Editing a nanobody against a TonB C-terminal domain

The starting design is a nanobody (VHH) of 126 residues, modelled against the TonB C-terminal domain-containing protein of Lysobacter bugurensis.

Target sequence: MRHAPAFLLLIAALAPGLSVRAQESEYPQHMREVLEEHMRNAERHQGHPGKFAMYRRYVELDFGEGAFAREWTRRHGKRIAAPRPPLRAAGDGDPVSVNQPAPAYPPALARSGAGGTVVLVLSVDAEGAVTQVDVETSSGHAGLDAIAQATAYWWQFRPAYEHGNAVRSRVRVPVDFVPPR

Starting nanobody: QVQLVESGGGLVQAGGSLRLSCAASGRTYIIRGYGWFRQAPGKEREIVGAITLSDDKTYYADSVRGRVTISRDYAQNTVYLQMNSLKPEDTAVYYCAARPAIRVGPPLREERYDYWGQGTQVTVSS

Structure prediction before any mutation:
Amino acid sequence: MRHAPAFLLLIAALAPGLSVRAQESEYPQHMREVLEEHMRNAERHQGHPGKFAMYRRYVELDFGEGAFAREWTRRHGKRIAAPRPPLRAAGDGDPVSVNQPAPAYPPALARSGAGGTVVLVLSVDAEGAVTQVDVETSSGHAGLDAIAQATAYWWQFRPAYEHGNAVRSRVRVPVDFVPPR
Amino acid sequence: QVQLVESGGGLVQAGGSLRLSCAASGRTYIIRGYGWFRQAPGKEREIVGAITLSDDKTYYADSVRGRVTISRDYAQNTVYLQMNSLKPEDTAVYYCAARPAIRVGPPLREERYDYWGQGTQVTVSS
């Protein structure tokens, strides 16, 4: 079994929950098996922030927003409920986040007290997907910048609209890494 | 870019309850967390509590823990501070604040908030 119990606990506490629309009390057996496999893969890849975020996202896509946090809590401790942020009505306007989970804190960097703010600039296409992530301002730590970038590629937006049409846009997102004391 | 307006303050008897509201307008899609702060006469402004929008996780200062609850209305971009069992020492100007950053890490008492309301007066009489 792979290690990282402290990282595991921190990740569980930070697991996102942008929607509760798929909060189910039970699933068919074959779906439970899929859920368990995704959760095992997330656990196996706790030292791989990009892969961890990928398996977390698979759970959220297949079982709804908040499902990863609920299942992580059932397997590892305290329940995490994760309400969805409000969506703006259709029409002209800036992009609106639909799903924007926080990055995992790399355990070695958390233990060393590494922290700071990374400012990301995302390119968001007309379908609301993040297609490019640039670091506008570094946190001062390459590892924190890297996990923030990797996580941001999985974020989802309602796209910007101009004259009733979905259009490409850019979104500035600061990410504050605050180490444990 | 973001405007915050508090309401719901006023005079209340000790032991009573009061609900403050903070309405956000403008570029509200950039907000990732809210904080409630207060400043009593002759004292420094202090945090009362905070909420992170991604998971509705809340933090409360020790001086108010168990007596206050932060909640929000997703559709109206409004955050609330419910205060119960009010004491004269809760008398202060209460401020709503908003932060645009995603926070990674344990709750901290020191948070950076870029947008602030004008405040609403709460007076608790004995």
């Amino acid at each position: 079994m792979r290690h990282a119990p402290a990282f595991l606990l921190l990740i569980a506490a930070l697991a996102p929950g942008l929607s509760v629309r798929a909060q189910e009390s039970e699933y068919p057996q074959h779906m439970r098996e899929v859920l368990e496999e995704h959760m095992r893969n997330a656990e196996r890849h706790q030292g791989h922030p990009g892969k961890f975020a990928m398996y977390r996202r698979y759970v959220e896509l297949d079982f709804g927003e908040g499902a990863f946090a609920r299942e992580w809590t059932r397997r590892h401790g305290k329940r995490i409920a994760a309400p969805r942020p409000p969506l703006r009505a259709a029409g002209d306007g800036d992009p609106v986040s639909v799903n924007q989970p926080a990055p995992a804190y790399p355990p070695a960097l958390a233990r060393s007290g590494a922290g700071g703010t990374v400012v990301l600039v995302l390119s968001v296409d007309a379908e609301g997907a993040v297609t490019q992530v640039d670091v506008e301002t570094s946190s001062g730590h390459a590892g924190l910048d890297a996990i923030a970038q990797a996580t941001a590629y999985w974020w989802q937006f309602r796209p910007a609209y101009e004259h009733g049409n979905a259009v490409r846009s850019r979104v500035r997102v600061p990410v504050d890494f605050v180490p444990p004391r | 870019q973001v405007q915050l307006v508090e309401s719901g303050g006023g005079l209340v008897q000790a032991g009573g309850s009061l609900r403050l509201s903070c309405a956000a307008s403008g570029r509200t899609y950039i907000i990732r967390g809210y904080g409630w702060f207060r400043q009593a006469p002759g004292k420094e402004r202090e945090i009362v509590g905070a909420i992170t929008l991604s998971d509705d996780k809340t933090y409360y200062a020790d001086s108010v823990r168990g007596r206050v609850t932060i909640s929000r209305d997703y559709a109206q971009n409004t955050v609330y501070l419910q205060m119960n069992s009010l004491k004269p020492e809760d008398t202060a100007v209460y401020y709503c604040a908003a932060r645009p950053a995603i926070r990674v890490g344990p709750p901290l008492r020191e948070e950076r908030y870029d947008y602030w309301g004008q405040g609403t007066q709460v007076t608790v009489s004995s």

Numbering runs sequentially along each chain, not by an antibody scheme. All structures and effects here come from computation, and none from experiment.

The binder's CDR3 lies along a target strand. Binder I102 makes backbone hydrogen bonds with target P174 and D176, and binder V104 does so with D176 and V178. The I102 side chain rests against target Q100, A102, W155, V173 and V175, while V104 meets P103, Y105 and F177. Binder R112 forms a salt bridge with target D176. From CDR1, Y29 hydrogen-bonds to target D94 and R32 to target Q100.

Every edit is in the binder. Each mutant is built on and compared with the reference, the best design so far.

1. Problem: What does V104Y, in CDR3, do to the starting design? Solution: It is computed to be unfavorable. Valine sits against target P103, Y105 and F177 while its backbone pairs with the strand. The tyrosine mutant cannot be placed reliably, so its contacts are unknown, but the ring may be too large for this spot.

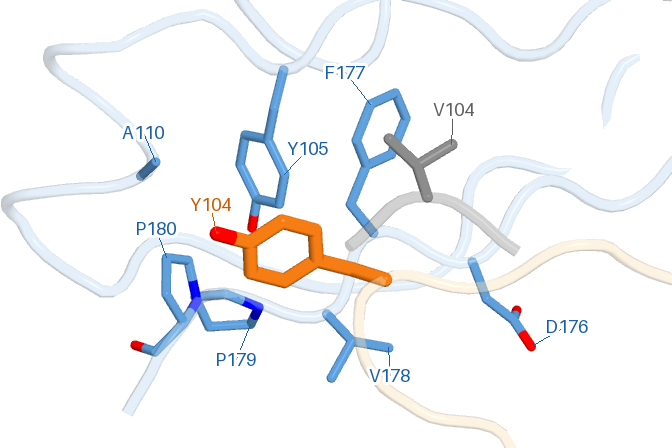
V104Y laid onto the earlier pose near target Y105, D176, F177 and V178, with the old side chain gray, the new one orange and target residues blue. The close-ups each come from a single predicted structure, whose polar contacts are dashed; a bond that most other predictions lack is treated as absent in the text.

2. Problem: How does Y29S, in CDR1, fare? Solution: Predicted affinity rises, and this mutant becomes the reference. Tyrosine leans on target D94 and hydrogen-bonds to it, whereas serine only grazes D94 and P95. Lost contact does not explain a gain, though a small polar residue may be easier to accommodate beside this target loop.

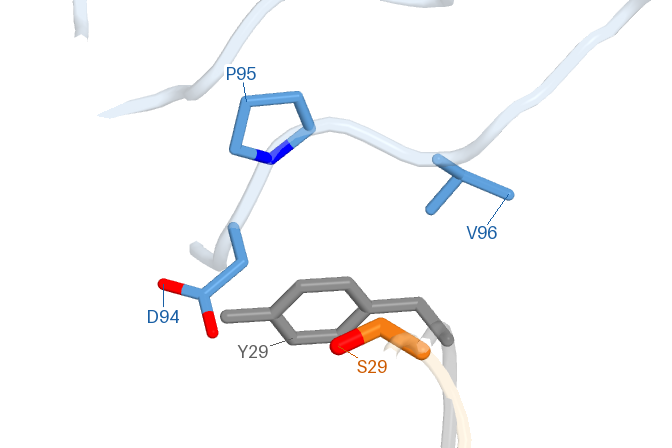
Y29S beside target D94, P95 and V96.

3. Problem: What follows from G105M, in CDR3? Solution: The mutant comes out far behind in the prediction. Glycine just brushes target V178, and with methionine the model finds no dependable binding arrangement. The loop may need glycine's backbone freedom, or there may be no room for a side chain.

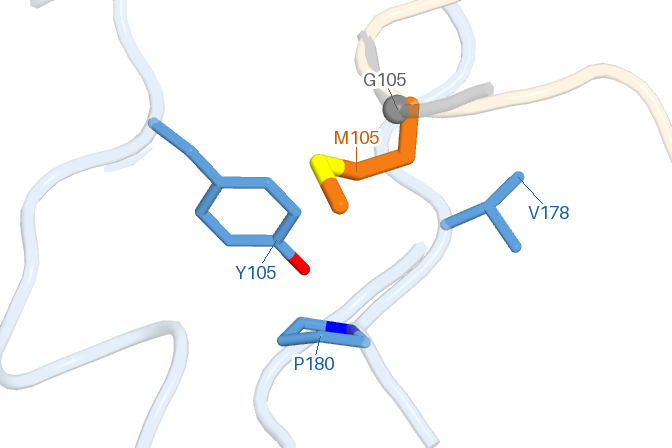
G105M with target Y105, V178 and P180.

4. Problem: What is the effect of V104L, which adds one carbon to a CDR3 side chain? Solution: Predicted affinity falls sharply. Valine's fit against target P103, Y105 and F177 gives way to an uncertain placement of the binder. Since both tyrosine and leucine fare worse, hydrophobicity is evidently not enough. Valine's compact, beta-branched shape, which suits strands, probably matters.

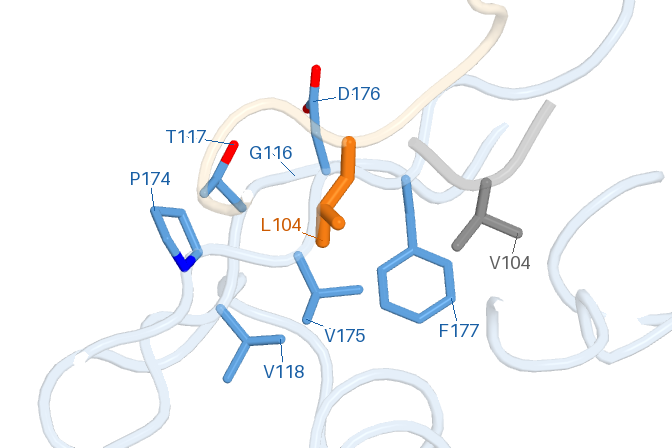
V104L laid onto the earlier pose near target V175, D176 and F177.

5. Problem: How does R32K+I102L, spanning CDR1 and CDR3, compare with the reference? Solution: It is far inferior by the score. In the reference, R32 rests on target V173, and I102 fills the hydrophobic patch around target A102, W155 and V173. The mutant has no trustworthy pose. Both edits preserve chemical class while changing shape, and this mutant cannot tell us which is responsible.

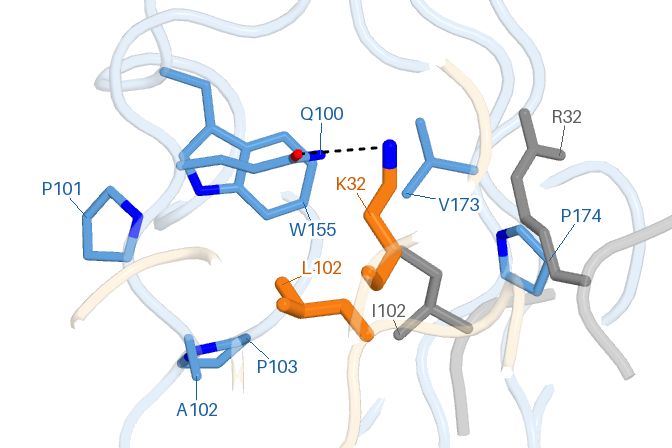
R32K+I102L with target Q100, A102, W155 and V173.

6. Problem: What does R32Y, in CDR1, do? Solution: It is predicted to be harmful. Tyrosine keeps arginine's contact with target V173 and adds one with Q100, so the contacts do not account for the loss. Arginine's charge or flexibility may suit this position better than a rigid ring.

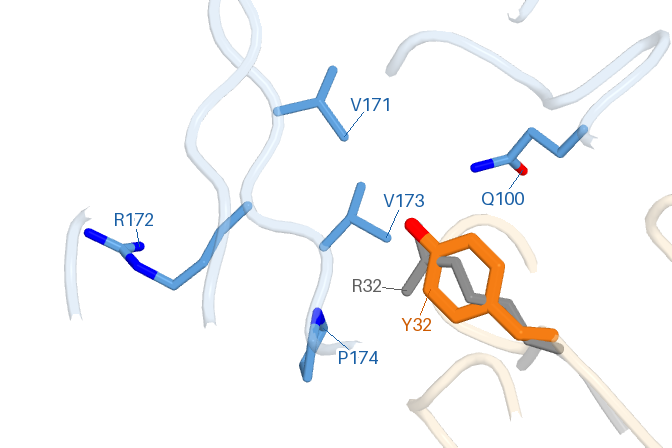
R32Y near target Q100, V171 and V173.

7. Problem: How does R27Y, also in CDR1, turn out? Solution: The mutant comes out behind in the prediction. Arginine only skims target D94, while tyrosine presses against it and forms a hydrogen bond. The edit also removes a positive charge near an acidic residue, which may cost more than the bond returns. As at binder position 29, a tyrosine bonded to D94 is the less favored option.

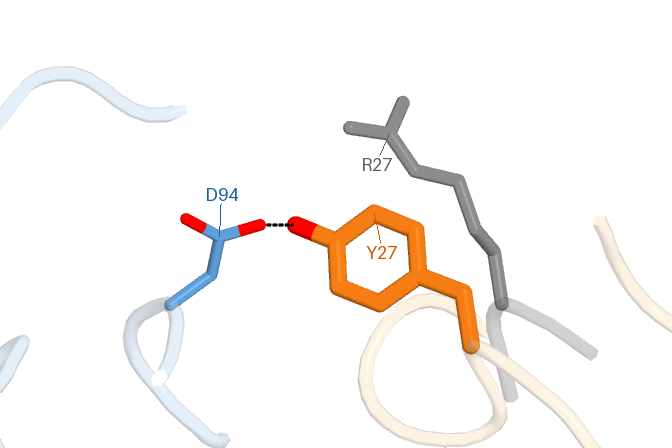
R27Y beside target D94.

8. Problem: What happens with I102S+R112Y, both in CDR3? Solution: The pair is computed to be strongly unfavorable, and the binder's position becomes uncertain. Serine is too small and polar to cover the patch at target W155 as isoleucine does, and tyrosine cannot replace arginine's salt bridge with target D176. Either loss could explain the result.

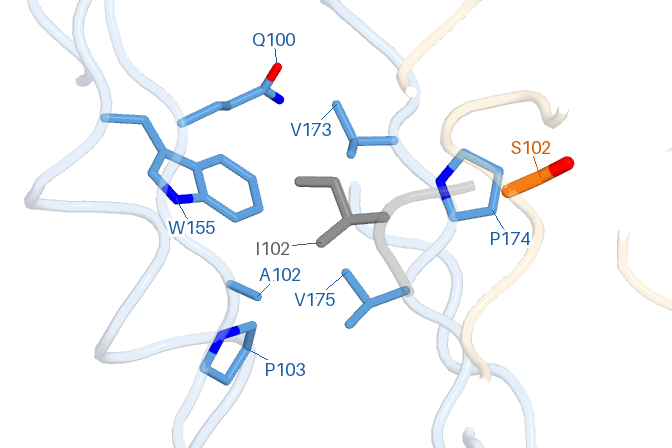
I102S laid onto the earlier pose near target A102, W155 and V173.

9. Problem: What does R112Y do by itself? Solution: Predicted affinity again falls steeply. Arginine pairs with target D176, and with tyrosine no reliable complex emerges, which suggests that the salt bridge helps hold CDR3 on the strand. This edit is enough to produce a large loss, so the previous mutant says little about I102S.

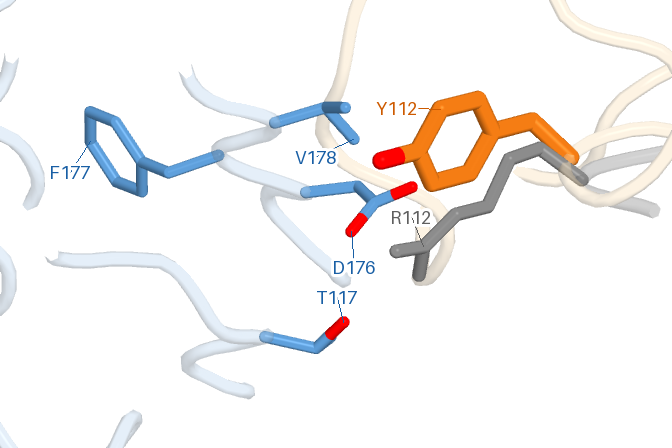
R112Y laid onto the earlier pose near target T117, D176 and V178.

10. Problem: How does S54N+R103T, in CDR2 and CDR3, fare? Solution: It is superior by the score, and both edits pass into the reference. Asparagine keeps serine's contact with target Q100 and adds a hydrogen bond to that residue's backbone. At binder position 103, arginine's contact with target V178 gives way to light touches from threonine on target A102, D176 and V178. The new bond and threonine's preference for strands are both plausible contributors, but this mutant does not separate them.

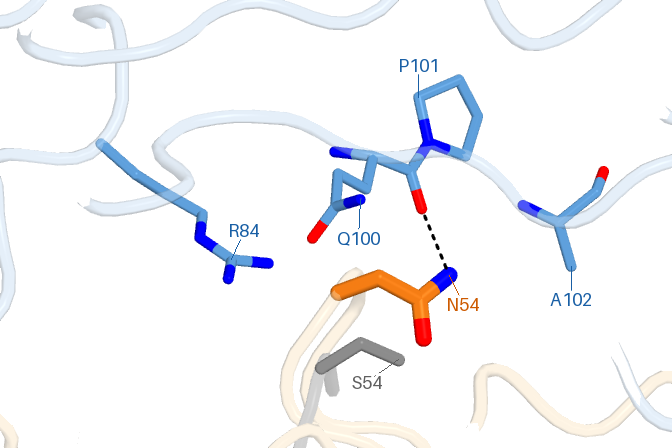
S54N with target Q100, P101 and A102.

11. Problem: What results from I102M+V104K, both in CDR3? Solution: The pair is predicted to be very harmful. The original residues pair with the target strand and cover the hydrophobic surfaces at target W155 and F177, whereas the mutant cannot be positioned with confidence. Lysine brings length and charge to a site that has already disfavored larger residues, but methionine may share the blame.

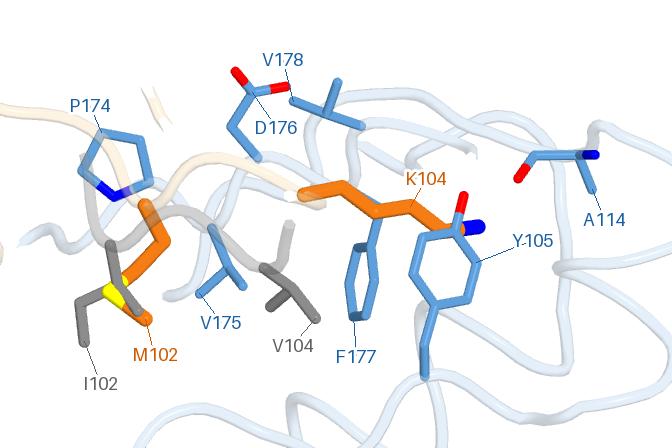
I102M+V104K laid onto the earlier pose near target Y105, V175, D176 and F177.

12. Problem: What is the outcome of L53W+N54L, in CDR2? Solution: The mutant comes out far behind in the prediction. Binder L53 has no lasting target contact, and tryptophan only grazes target S97. Leucine at 54 lies against target N99 and Q100 but cannot make asparagine's hydrogen bond. Binder R32 also loses its contact with target V173. The missing bond or the added bulk could be the cause.

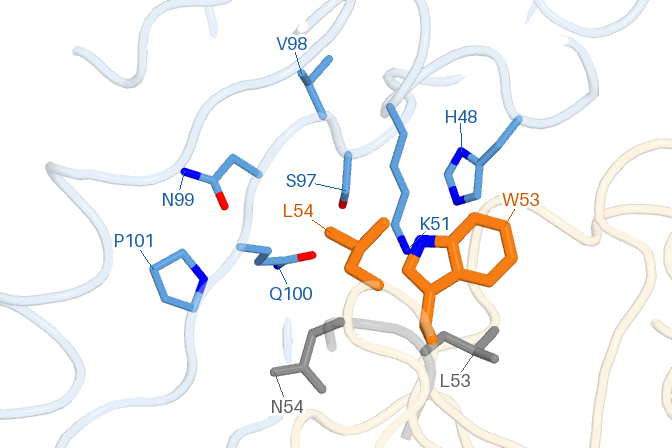
L53W+N54L near target S97, N99 and Q100.

13. Problem: How does A101F, in CDR3, affect the design? Solution: Predicted affinity falls a long way. Alanine rests on target P174. Phenylalanine keeps that contact and reaches target T117 and D176, while binder I102 gains contact with target V175. The extra contacts do not explain the loss, though the ring may crowd D176, the partner of binder R112.

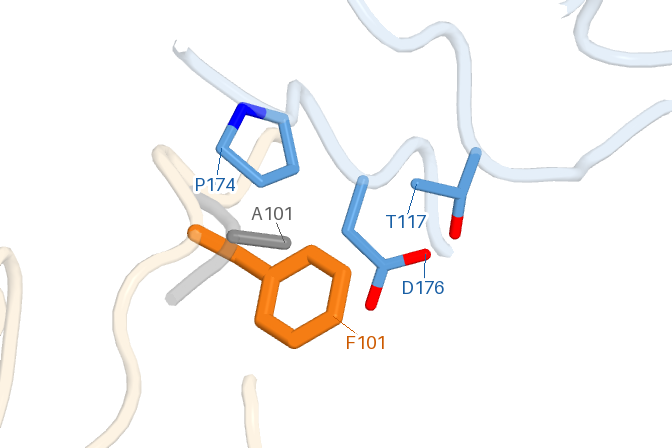
A101F with target T117, P174 and D176.

14. Problem: What comes of R99S+I102L, both in CDR3? Solution: The pair is computed to be strongly favorable and joins the reference. Neither arginine nor serine at 99 makes steady contact with the target. Leucine keeps isoleucine's backbone bonds and its contacts with target Q100, A102 and W155, but leaves V173, and the binder shifts on the target. The contacts alone do not explain the gain, and neither edit can take sole credit. R99S may act through loop shape. I102L also appears in mutant 5, so its effect may depend on the surrounding sequence, or R32K may have caused that loss.

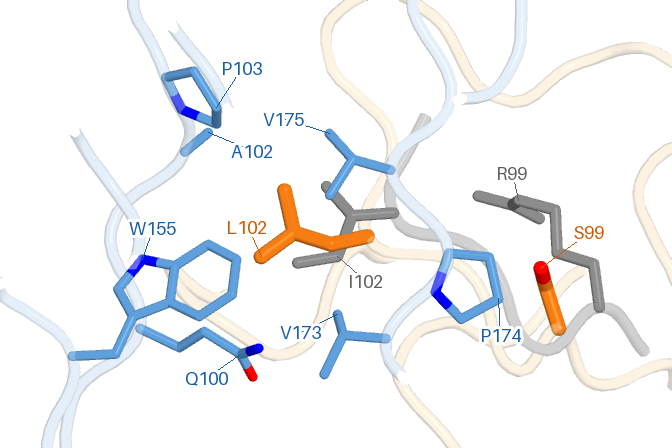
R99S+I102L with target Q100, A102, W155 and V173.

15. Problem: What does T103R, restoring the starting CDR3 residue, do? Solution: The mutant is far inferior by the score. Threonine lightly touches target D176 and V178. Arginine lies against D176 and forms a salt bridge with it, and binder R32 gains a hydrogen bond to target Q100. These gains leave the loss unexplained, although arginine might compete with binder R112 for D176. The comparison isolates threonine as the preferred residue in this background.

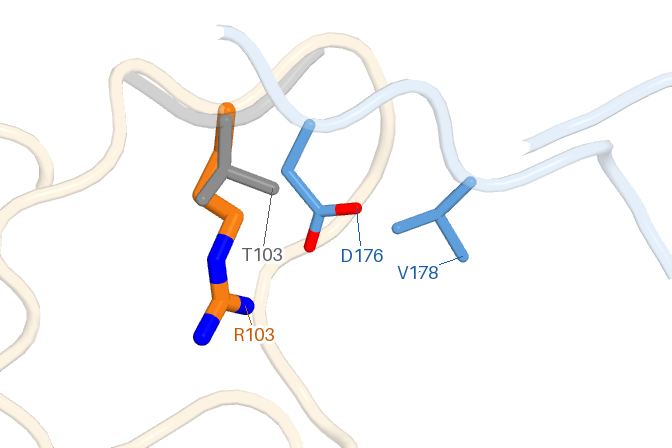
T103R beside target D176 and V178.

The best design overall is mutant 14, which carries Y29S+S54N+R99S+I102L+R103T. It comes out far ahead of the start in the prediction, and its interface is modelled with confidence.

Final nanobody: QVQLVESGGGLVQAGGSLRLSCAASGRTSIIRGYGWFRQAPGKEREIVGAITLNDDKTYYADSVRGRVTISRDYAQNTVYLQMNSLKPEDTAVYYCAASPALTVGPPLREERYDYWGQGTQVTVSS

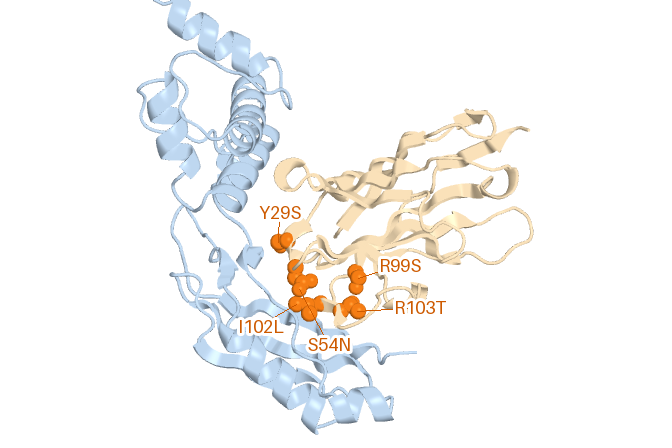
The whole final complex, with the target pale blue, the binder pale orange and side chains that differ from the start as orange spheres.

The predictions favor a binder whose CDR3 pairs backbone to backbone with target P174, D176 and V178. Binder position 102 suits a branched hydrophobic residue against target A102 and W155, with leucine in the best design, alongside serine at 99. Position 104 favors compact valine against target P103, Y105 and F177. Around these, the preferred binder residues are small: alanine at 101, threonine at 103 and glycine at 105. Arginine at 112 supplies the salt bridge to target D176.

Outside CDR3, the predictions favor arginine at 32 against target V173, serine at 29, and arginine at 27, which forms a salt bridge with target D94 in the final model. Asparagine at 54 offers a hydrogen bond to the backbone of target Q100, though its benefit is never isolated.

The changes they disfavor are extra bulk at 101, 104 or 105, large hydrophobic replacements at 53 and 54 together, tyrosine in place of the arginines at 27, 32 or 112, and a second arginine reaching for target D176. On this target, added contacts often accompany weaker predicted binding, so fit along the strand appears to be the better guide.